Researcher: Which surface of the target does the binder cover?

Modeller: A stretch of strands, with neighbouring loops and helical surface, on the RNA-binding protein KhpA from a Candidatus Beckwithbacteria bacterium. Every structure and outcome here is a model's prediction, not an experimental finding.

Researcher: The target sequence, possibly a single domain, is MQELLHYILEGIVDHPEDIEIRGNESEFGFINLEVKVNPEDMGKVIGKRGQTIGAIRKLLRVKAIKLGKRFQLTLLDEQQKD

The starting antibody Fv is VH: QVQLVQSGPEVKKPGTSMKISCKASGFTFTNYSIQWVRQARGQRLEWIGWINTYDGDTNYAQKFQERVTITRDMSTSTAYMELSSLRSEDTAVYYCAAEDNTLPGLLYWGQGTLVTVSS VL: DIQMTQSPSSLSASVGDRVTITCRASQSVGKLLNWYQQKPGRAPKLLIYAASRLGSGVPSRFSGSGSGTDFTLTISSLQPEDFATYYCQQGMLLSGTFGQGTKLEIK

Modelled complex:
Amino acid sequence: MQELLHYILEGIVDHPEDIEIRGNESEFGFINLEVKVNPEDMGKVIGKRGQTIGAIRKLLRVKAIKLGKRFQLTLLDEQQKD
Amino acid sequence: QVQLVQSGPEVKKPGTSMKISCKASGFTFTNYSIQWVRQARGQRLEWIGWINTYDGDTNYAQKFQERVTITRDMSTSTAYMELSSLRSEDTAVYYCAAEDNTLPGLLYWGQGTLVTVSS
Amino acid sequence: DIQMTQSPSSLSASVGDRVTITCRASQSVGKLLNWYQQKPGRAPKLLIYAASRLGSGVPSRFSGSGSGTDFTLTISSLQPEDFATYYCQQGMLLSGTFGQGTKLEIK
């Protein structure tokens, strides 16, 4: 999961050295991937109307389903909303 | 105080659609999935599907795949379930329930919504 | 799809009895098996999650065991408030199938 995500982001961002990915997996197979990129690259990762990040989530979901797991992809530096 | 509050009972004719709301309060909405379960009178619990409240991803039971749509509105912390092409066998109490993203089990349940499908 | 079969479908017992309810999955679910209690006219309540872990506020007379395909819910000393229908549910990774339920009646 993390290696696939890193590979995809390297092809998108201008500052691949700033990519940080942390993975947490619950005891019961829920995976949370937390991603930080250079602020200048955030727009490239999200894409117009979220199209790029949406595509990334779909690809990772296919892999997670093959592993029998759920996942969530969280972009760090998003504003907290209630 | 944790609550899931569902919209009120509905009476529907066959062939129409119904849509139930489920408003969450007292917990961080995006830390839980919202799932939908129904129960006809005297029958077992039947799982319909769920939604990830953070990214909107859904998964539906095969039986409902062609007729159900589950959505959420993050700004109001509300999930919705719409069932189309209603039949009399869709008469049931419909529940929403919340599962923590890291722990299995439907911990919080709404009060239930009775949907009656009759001509 | 994973089928969940409970037995017995109904059961009568006296206060103080030890009660055992079983649930069988058509294929292994590991430990991803939950138990719920439902009283007439009310939403279900989570009793046991992950086969053996007690839900919040659930009395210690309830216990769960098993892994793979065979699971058991046990009430060690039945109380009057325990009359209800009990459901097992396989884990929520890809689907969430419930068993048919076991109705527990107090003599």

I number each chain sequentially, marking heavy-chain residues H: and light-chain residues L:, with target residues unprefixed. What does L:L93->Q in CDR-L3 do?

Modeller: It is predicted to be highly advantageous and becomes the working design. The starting antibody has no reliable placement, whereas this one settles with L:Q93 just grazing R70. So faint a contact does not explain the gain.

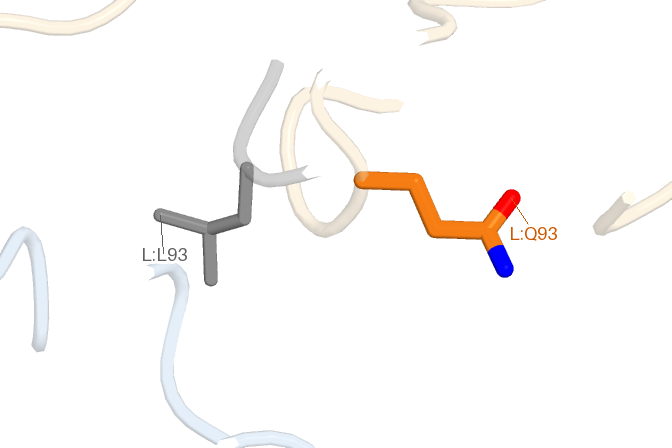
L:L93->Q, with the old binder overlaid on the new pose, has the old side chain gray and the new orange, while target residues, blue in close-ups, are too distant to draw. Dashes in these pictures mark polar contacts in a single prediction; only those that persist from model to model count as bonds in the text.

Researcher: What about L:L32->Y in CDR-L1?

Modeller: That is far inferior by the score. L:L32 rests against F28 in a target loop, and with tyrosine the complex cannot be placed with confidence. The larger ring may not fit there.

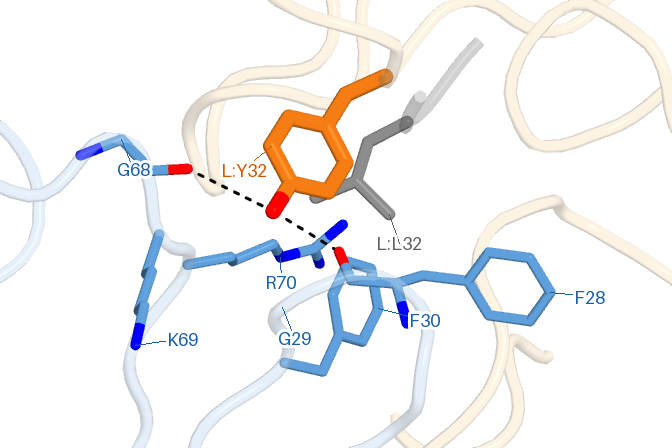
L:L32->Y is shown with F28, F30 and R70.

Researcher: And H:E99->M in CDR-H3?

Modeller: It is predicted to be severely damaging. H:E99 forms a salt bridge with R70 on a target strand. Methionine has similar reach but no charge, and the pose becomes uncertain, suggesting that this charge pair anchors the interface.

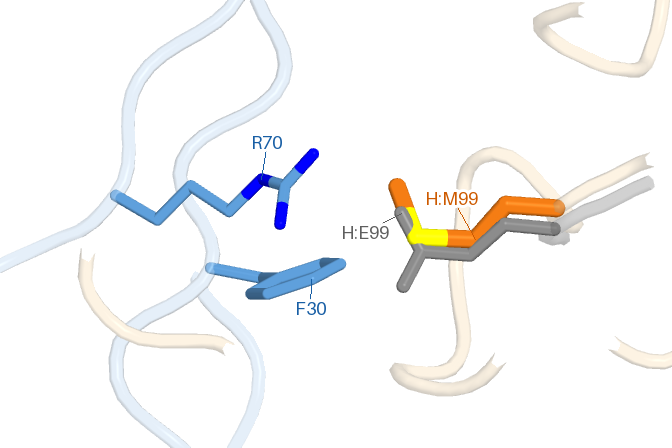
H:E99->M is shown with F30 and R70.

Researcher: How does H:Q35->R/L:L94->E fare, in CDR-H1 and CDR-L3?

Modeller: The pair is much inferior by the score. H:Q35 lightly brushes R70 and L:L94 lies against the helical R61, but the variant has no dependable pose. Arginine might repel R70, or glutamate might forfeit useful nonpolar contact; this round cannot separate them.

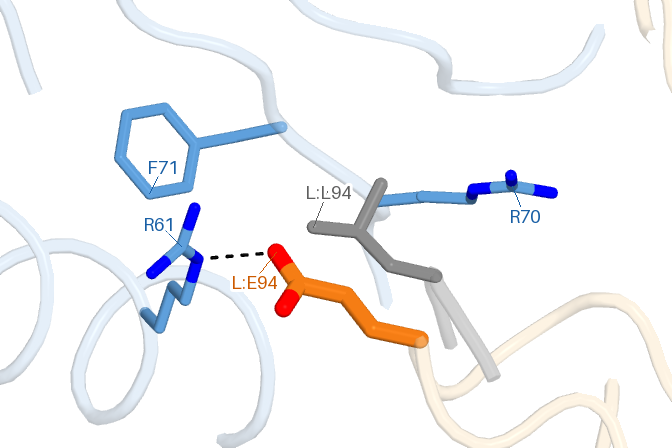
L:L94->E is shown with R61, R70 and F71.

Researcher: What happens with H:L103->K in CDR-H3?

Modeller: This mutation is predicted to be advantageous, so the working design now carries it alongside L:Q93. Both side chains lean on F28. Lysine's long carbon chain can cover a ring while its charged tip stays in water, though the unchanged contact leaves the gain unexplained.

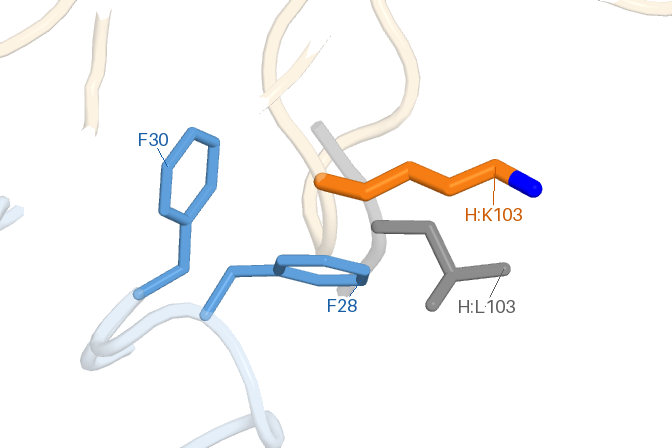
H:L103->K is shown with F28 and F30.

Researcher: What of H:P104->I/L:Y49->F, in CDR-H3 and the light framework?

Modeller: Together they are predicted to be very damaging. H:P104 nestles against F28 and F30, while isoleucine only skims R70. L:F49 keeps the tyrosine's contact with F28, but L:G91 loses its backbone hydrogen bond to R70. I suspect proline's rigid ring shapes the loop, although neither mutation is tested alone.

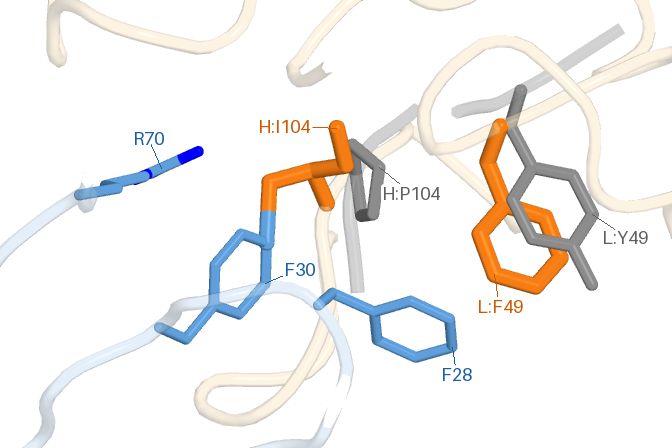
H:P104->I/L:Y49->F is shown with F28, F30 and R70.

Researcher: And H:D57->G in CDR-H2, combined as H:D57->G/L:Y49->Q?

Modeller: By the score, that is far inferior. H:D57 lies along the helical R57 and forms a salt bridge with it, whereas glycine hardly reaches it. Glutamine gives up L:Y49's contact with F28 and finds no lasting partner. Either loss could account for the drop.

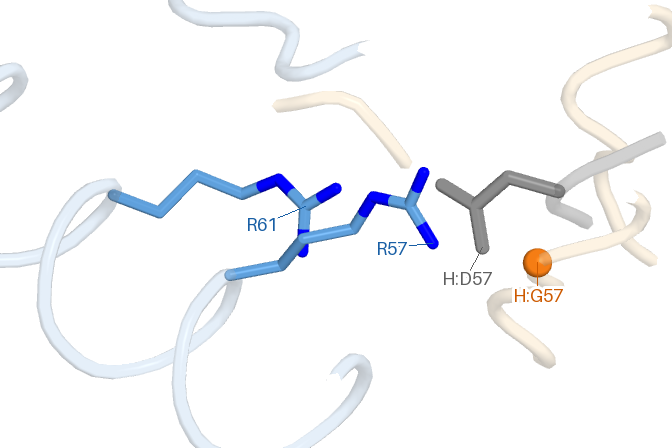
H:D57->G/L:Y49->Q is shown with R57 and R61.

Researcher: How does L:L32->Y behave now that H:K103 is present?

Modeller: It is inferior by the score, so leucine stays. In this working design L:L32 touches F30. Tyrosine keeps that contact, reaches K69 and R70, and hydrogen bonds to the backbone of F28, G29 and R70. The contacts do not explain the decline, and show that a busier interface need not be a better one.

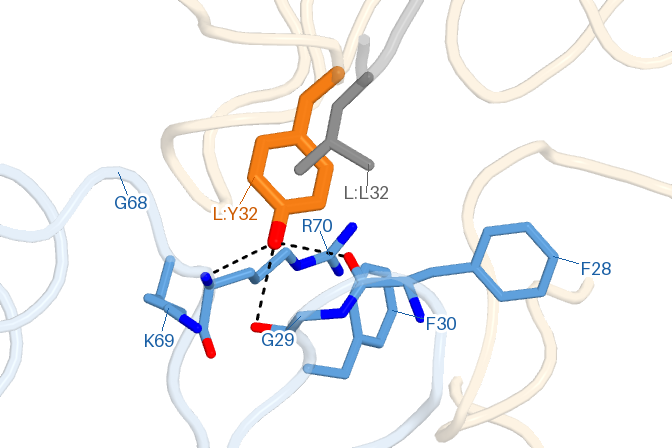
L:L32->Y is shown with F28, G29, F30, K69 and R70.

Researcher: What does H:N59->R in CDR-H2 do?

Modeller: It is predicted to be tolerated, with no real change, and is not carried forward. Asparagine has only a glancing contact with R61. Arginine puts a like charge nearby, while L:L94 gains contact with R70. These effects may cancel, or the position may matter little.

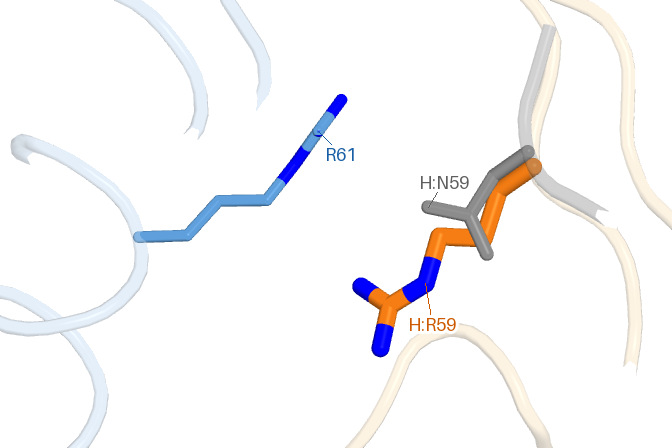
H:N59->R is shown with R61.

Researcher: And H:K103->V, back in CDR-H3?

Modeller: Valine is inferior by the score. It still meets F28, as lysine and leucine do. Since lysine outranks both branched hydrophobic residues, its flexibility or charge may help, but the contacts cannot say which.

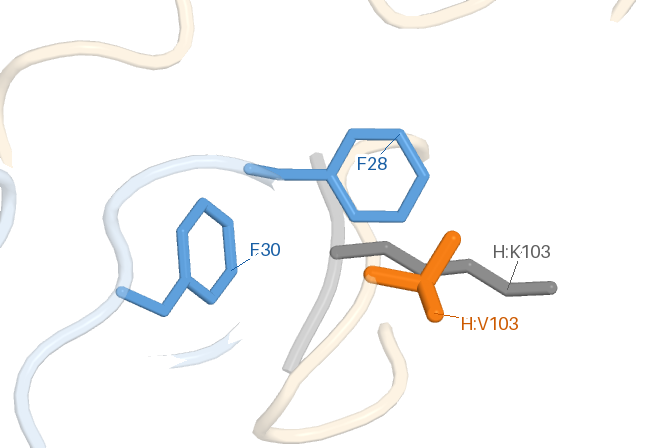
H:K103->V is shown with F28 and F30.

Researcher: What about H:N101->L in the same loop?

Modeller: The prediction is that it is strongly damaging. Asparagine sits at the fringe of F30 and Q72, while the leucine variant makes a backbone hydrogen bond to N32. That does not explain the fall; perhaps a small polar residue better suits the loop's shape or these partly polar strands.

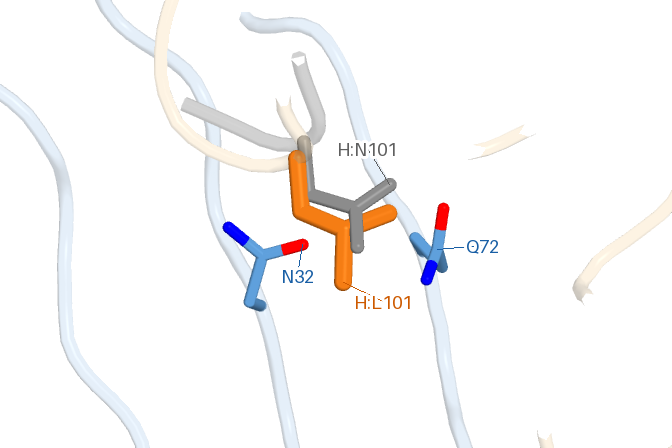
H:N101->L is shown with N32 and Q72.

Researcher: How does L:G91->D in CDR-L3 turn out?

Modeller: It comes out far inferior by the score. Aspartate retains glycine's backbone hydrogen bond to R70 and adds a salt bridge, yet H:D55 loses contact with T74. R70 already pairs with H:E99, so another acid may add little while its bulk shifts the binder.

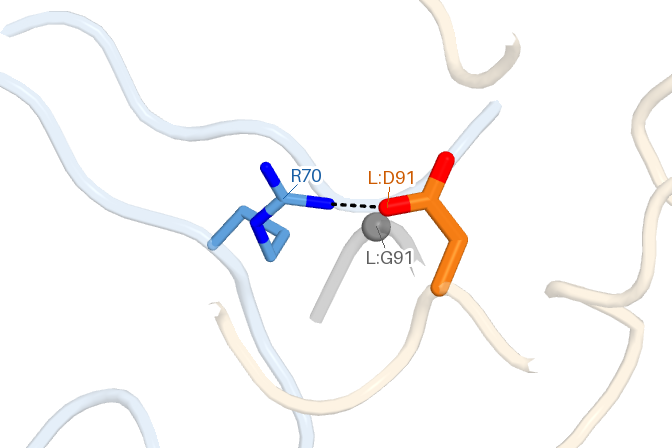
L:G91->D is shown with R70.

Researcher: And L:L32->E in CDR-L1?

Modeller: Glutamate is predicted to be heavily damaging. Leucine's contact with F30 gives way to an unresolved pose. A charged group is plausibly a poor neighbour for this aromatic patch.

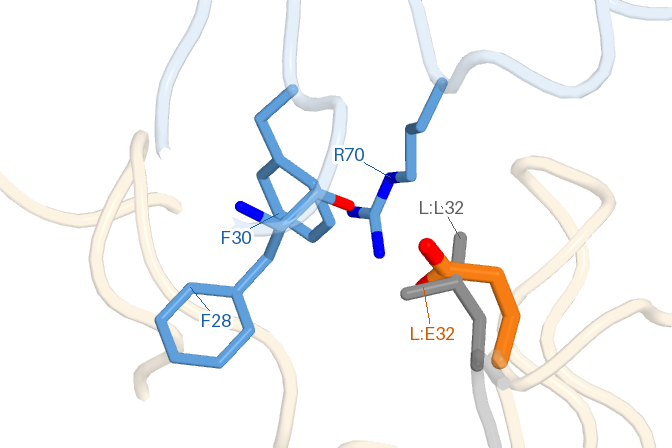
L:L32->E, overlaid on the earlier design's pose, is shown with F28, F30 and R70.

Researcher: What comes of H:K103->G/H:P104->R in CDR-H3?

Modeller: The combination is greatly inferior by the score. The original residues cover F28, with proline also against F30. Glycine scarcely meets F30, and arginine holds no stable contact. L:L32 also leaves F30, though H:N101 gains a hydrogen bond to Q72. Uncovering the aromatic patch probably costs most, but neither mutation can be singled out.

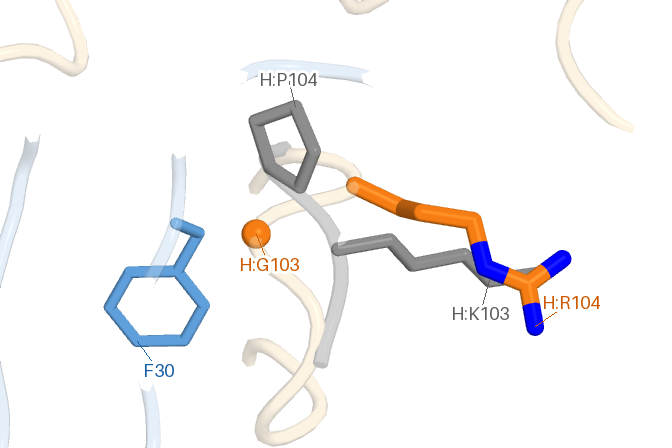
H:K103->G/H:P104->R, with the old binder overlaid on the new pose, is shown with F30.

Researcher: What about L:L32->N in CDR-L1?

Modeller: It is predicted to be very damaging. Asparagine is near leucine's size but polar, and the contact with F30 disappears along with any trustworthy pose. With tyrosine and glutamate also behind, this position seems to prefer a moderately sized, nonpolar side chain.

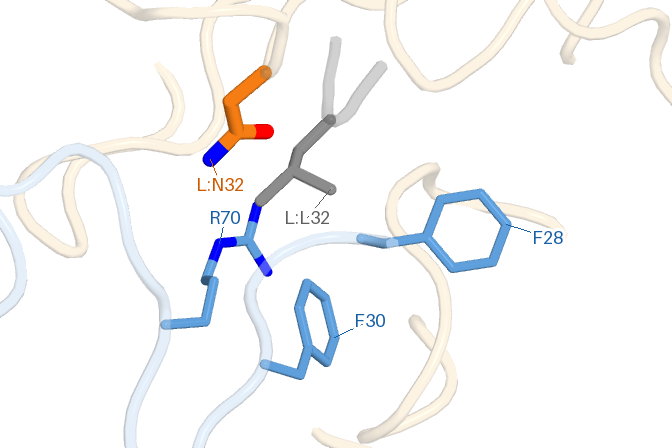
L:L32->N is shown with F28, F30 and R70.

Researcher: And H:Y54->T/L:G30->F, in CDR-H2 and CDR-L1?

Modeller: This pair is superior by the score, and both enter the working design. H:Y54 touches T74 and L76, while threonine keeps only T74. L:G30 has no persistent partner, but phenylalanine settles against L67 and G68, where a helix ends. L:M92 gains I65 and L:L94 gains R70, while L:L32 loses F30. Broader nonpolar coverage by the light chain may help, but the credit belongs to the pair.

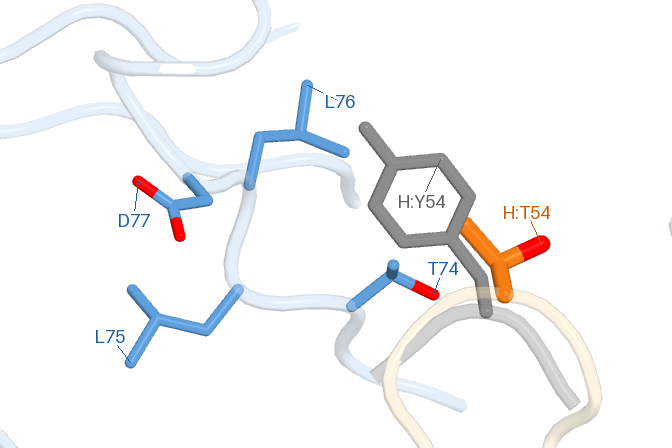
H:Y54->T is shown with T74, L75, L76 and D77.

Researcher: What does H:N52->Y in CDR-H2 do?

Modeller: It is predicted to be damaging and is not kept. Asparagine hydrogen bonds to T74, whereas tyrosine rests against Q72, which H:W50 leaves. H:T54 and H:D55 both lose T74. H:W50 and L:Q93 gain contact with R61, and H:D57 forms a salt bridge to it. The bulky ring apparently pulls the loop off T74, and the new contacts do not compensate.

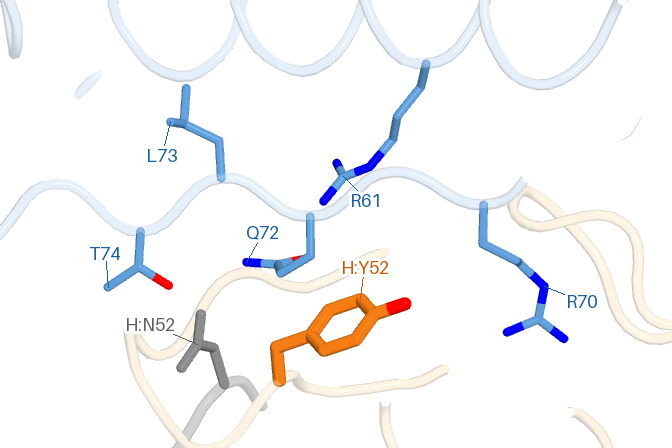
H:N52->Y is shown with R61, Q72 and T74.

Researcher: Which design is best overall?

Modeller: The one carrying H:Y54->T/H:L103->K/L:G30->F/L:L93->Q. It is far superior to the start by the score, with a confidently predicted interface. Its sequence is VH: QVQLVQSGPEVKKPGTSMKISCKASGFTFTNYSIQWVRQARGQRLEWIGWINTTDGDTNYAQKFQERVTITRDMSTSTAYMELSSLRSEDTAVYYCAAEDNTKPGLLYWGQGTLVTVSS VL: DIQMTQSPSSLSASVGDRVTITCRASQSVFKLLNWYQQKPGRAPKLLIYAASRLGSGVPSRFSGSGSGTDFTLTISSLQPEDFATYYCQQGMQLSGTFGQGTKLEIK

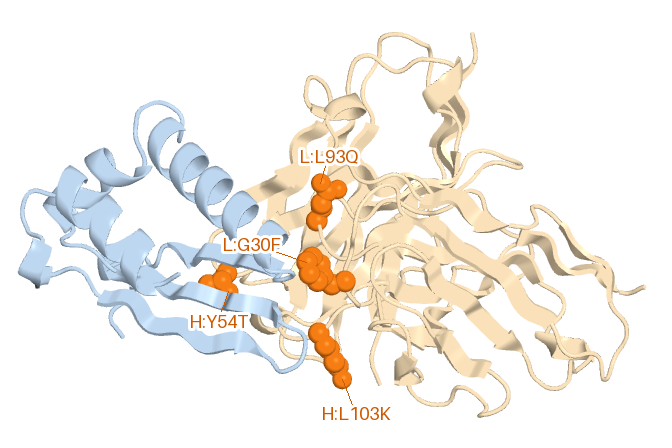
The final complex has the target pale blue, the binder pale orange and the side chains that differ from the start as orange spheres.

Researcher: So what does this target want from a binder?

Modeller: The predictions favor nonpolar cover for F28 and F30. H:P104 meets both, while H:K103, L:Y49, L:A50 and L:R53 surround F28, the last also pairing with E27. They favor well-placed acids too: H:E99 for R70, and H:D55 and H:D57 for R57.

Along the strands, they favor small polar residues: H:N52 and H:T54 at T74, and H:N101 and H:T102 making backbone hydrogen bonds to N32 and S26, with H:W50 against Q72. On the light chain, L:G91 bonds to R70 through its backbone, and hydrophobic L:F30, L:M92 and L:L94 cover the region from R61 to R70. Glutamine is preferred to leucine at L:93, for reasons the contacts leave open.

The predictions argue against removing the charge at H:99, adding bulk at H:52, placing an acid at L:91, putting leucine at H:101, or trading L:L32 for a polar or larger residue. Replacing H:P104 also looks risky, though that evidence comes only from paired mutations. An extra hydrogen bond or salt bridge is no guarantee of better predicted binding.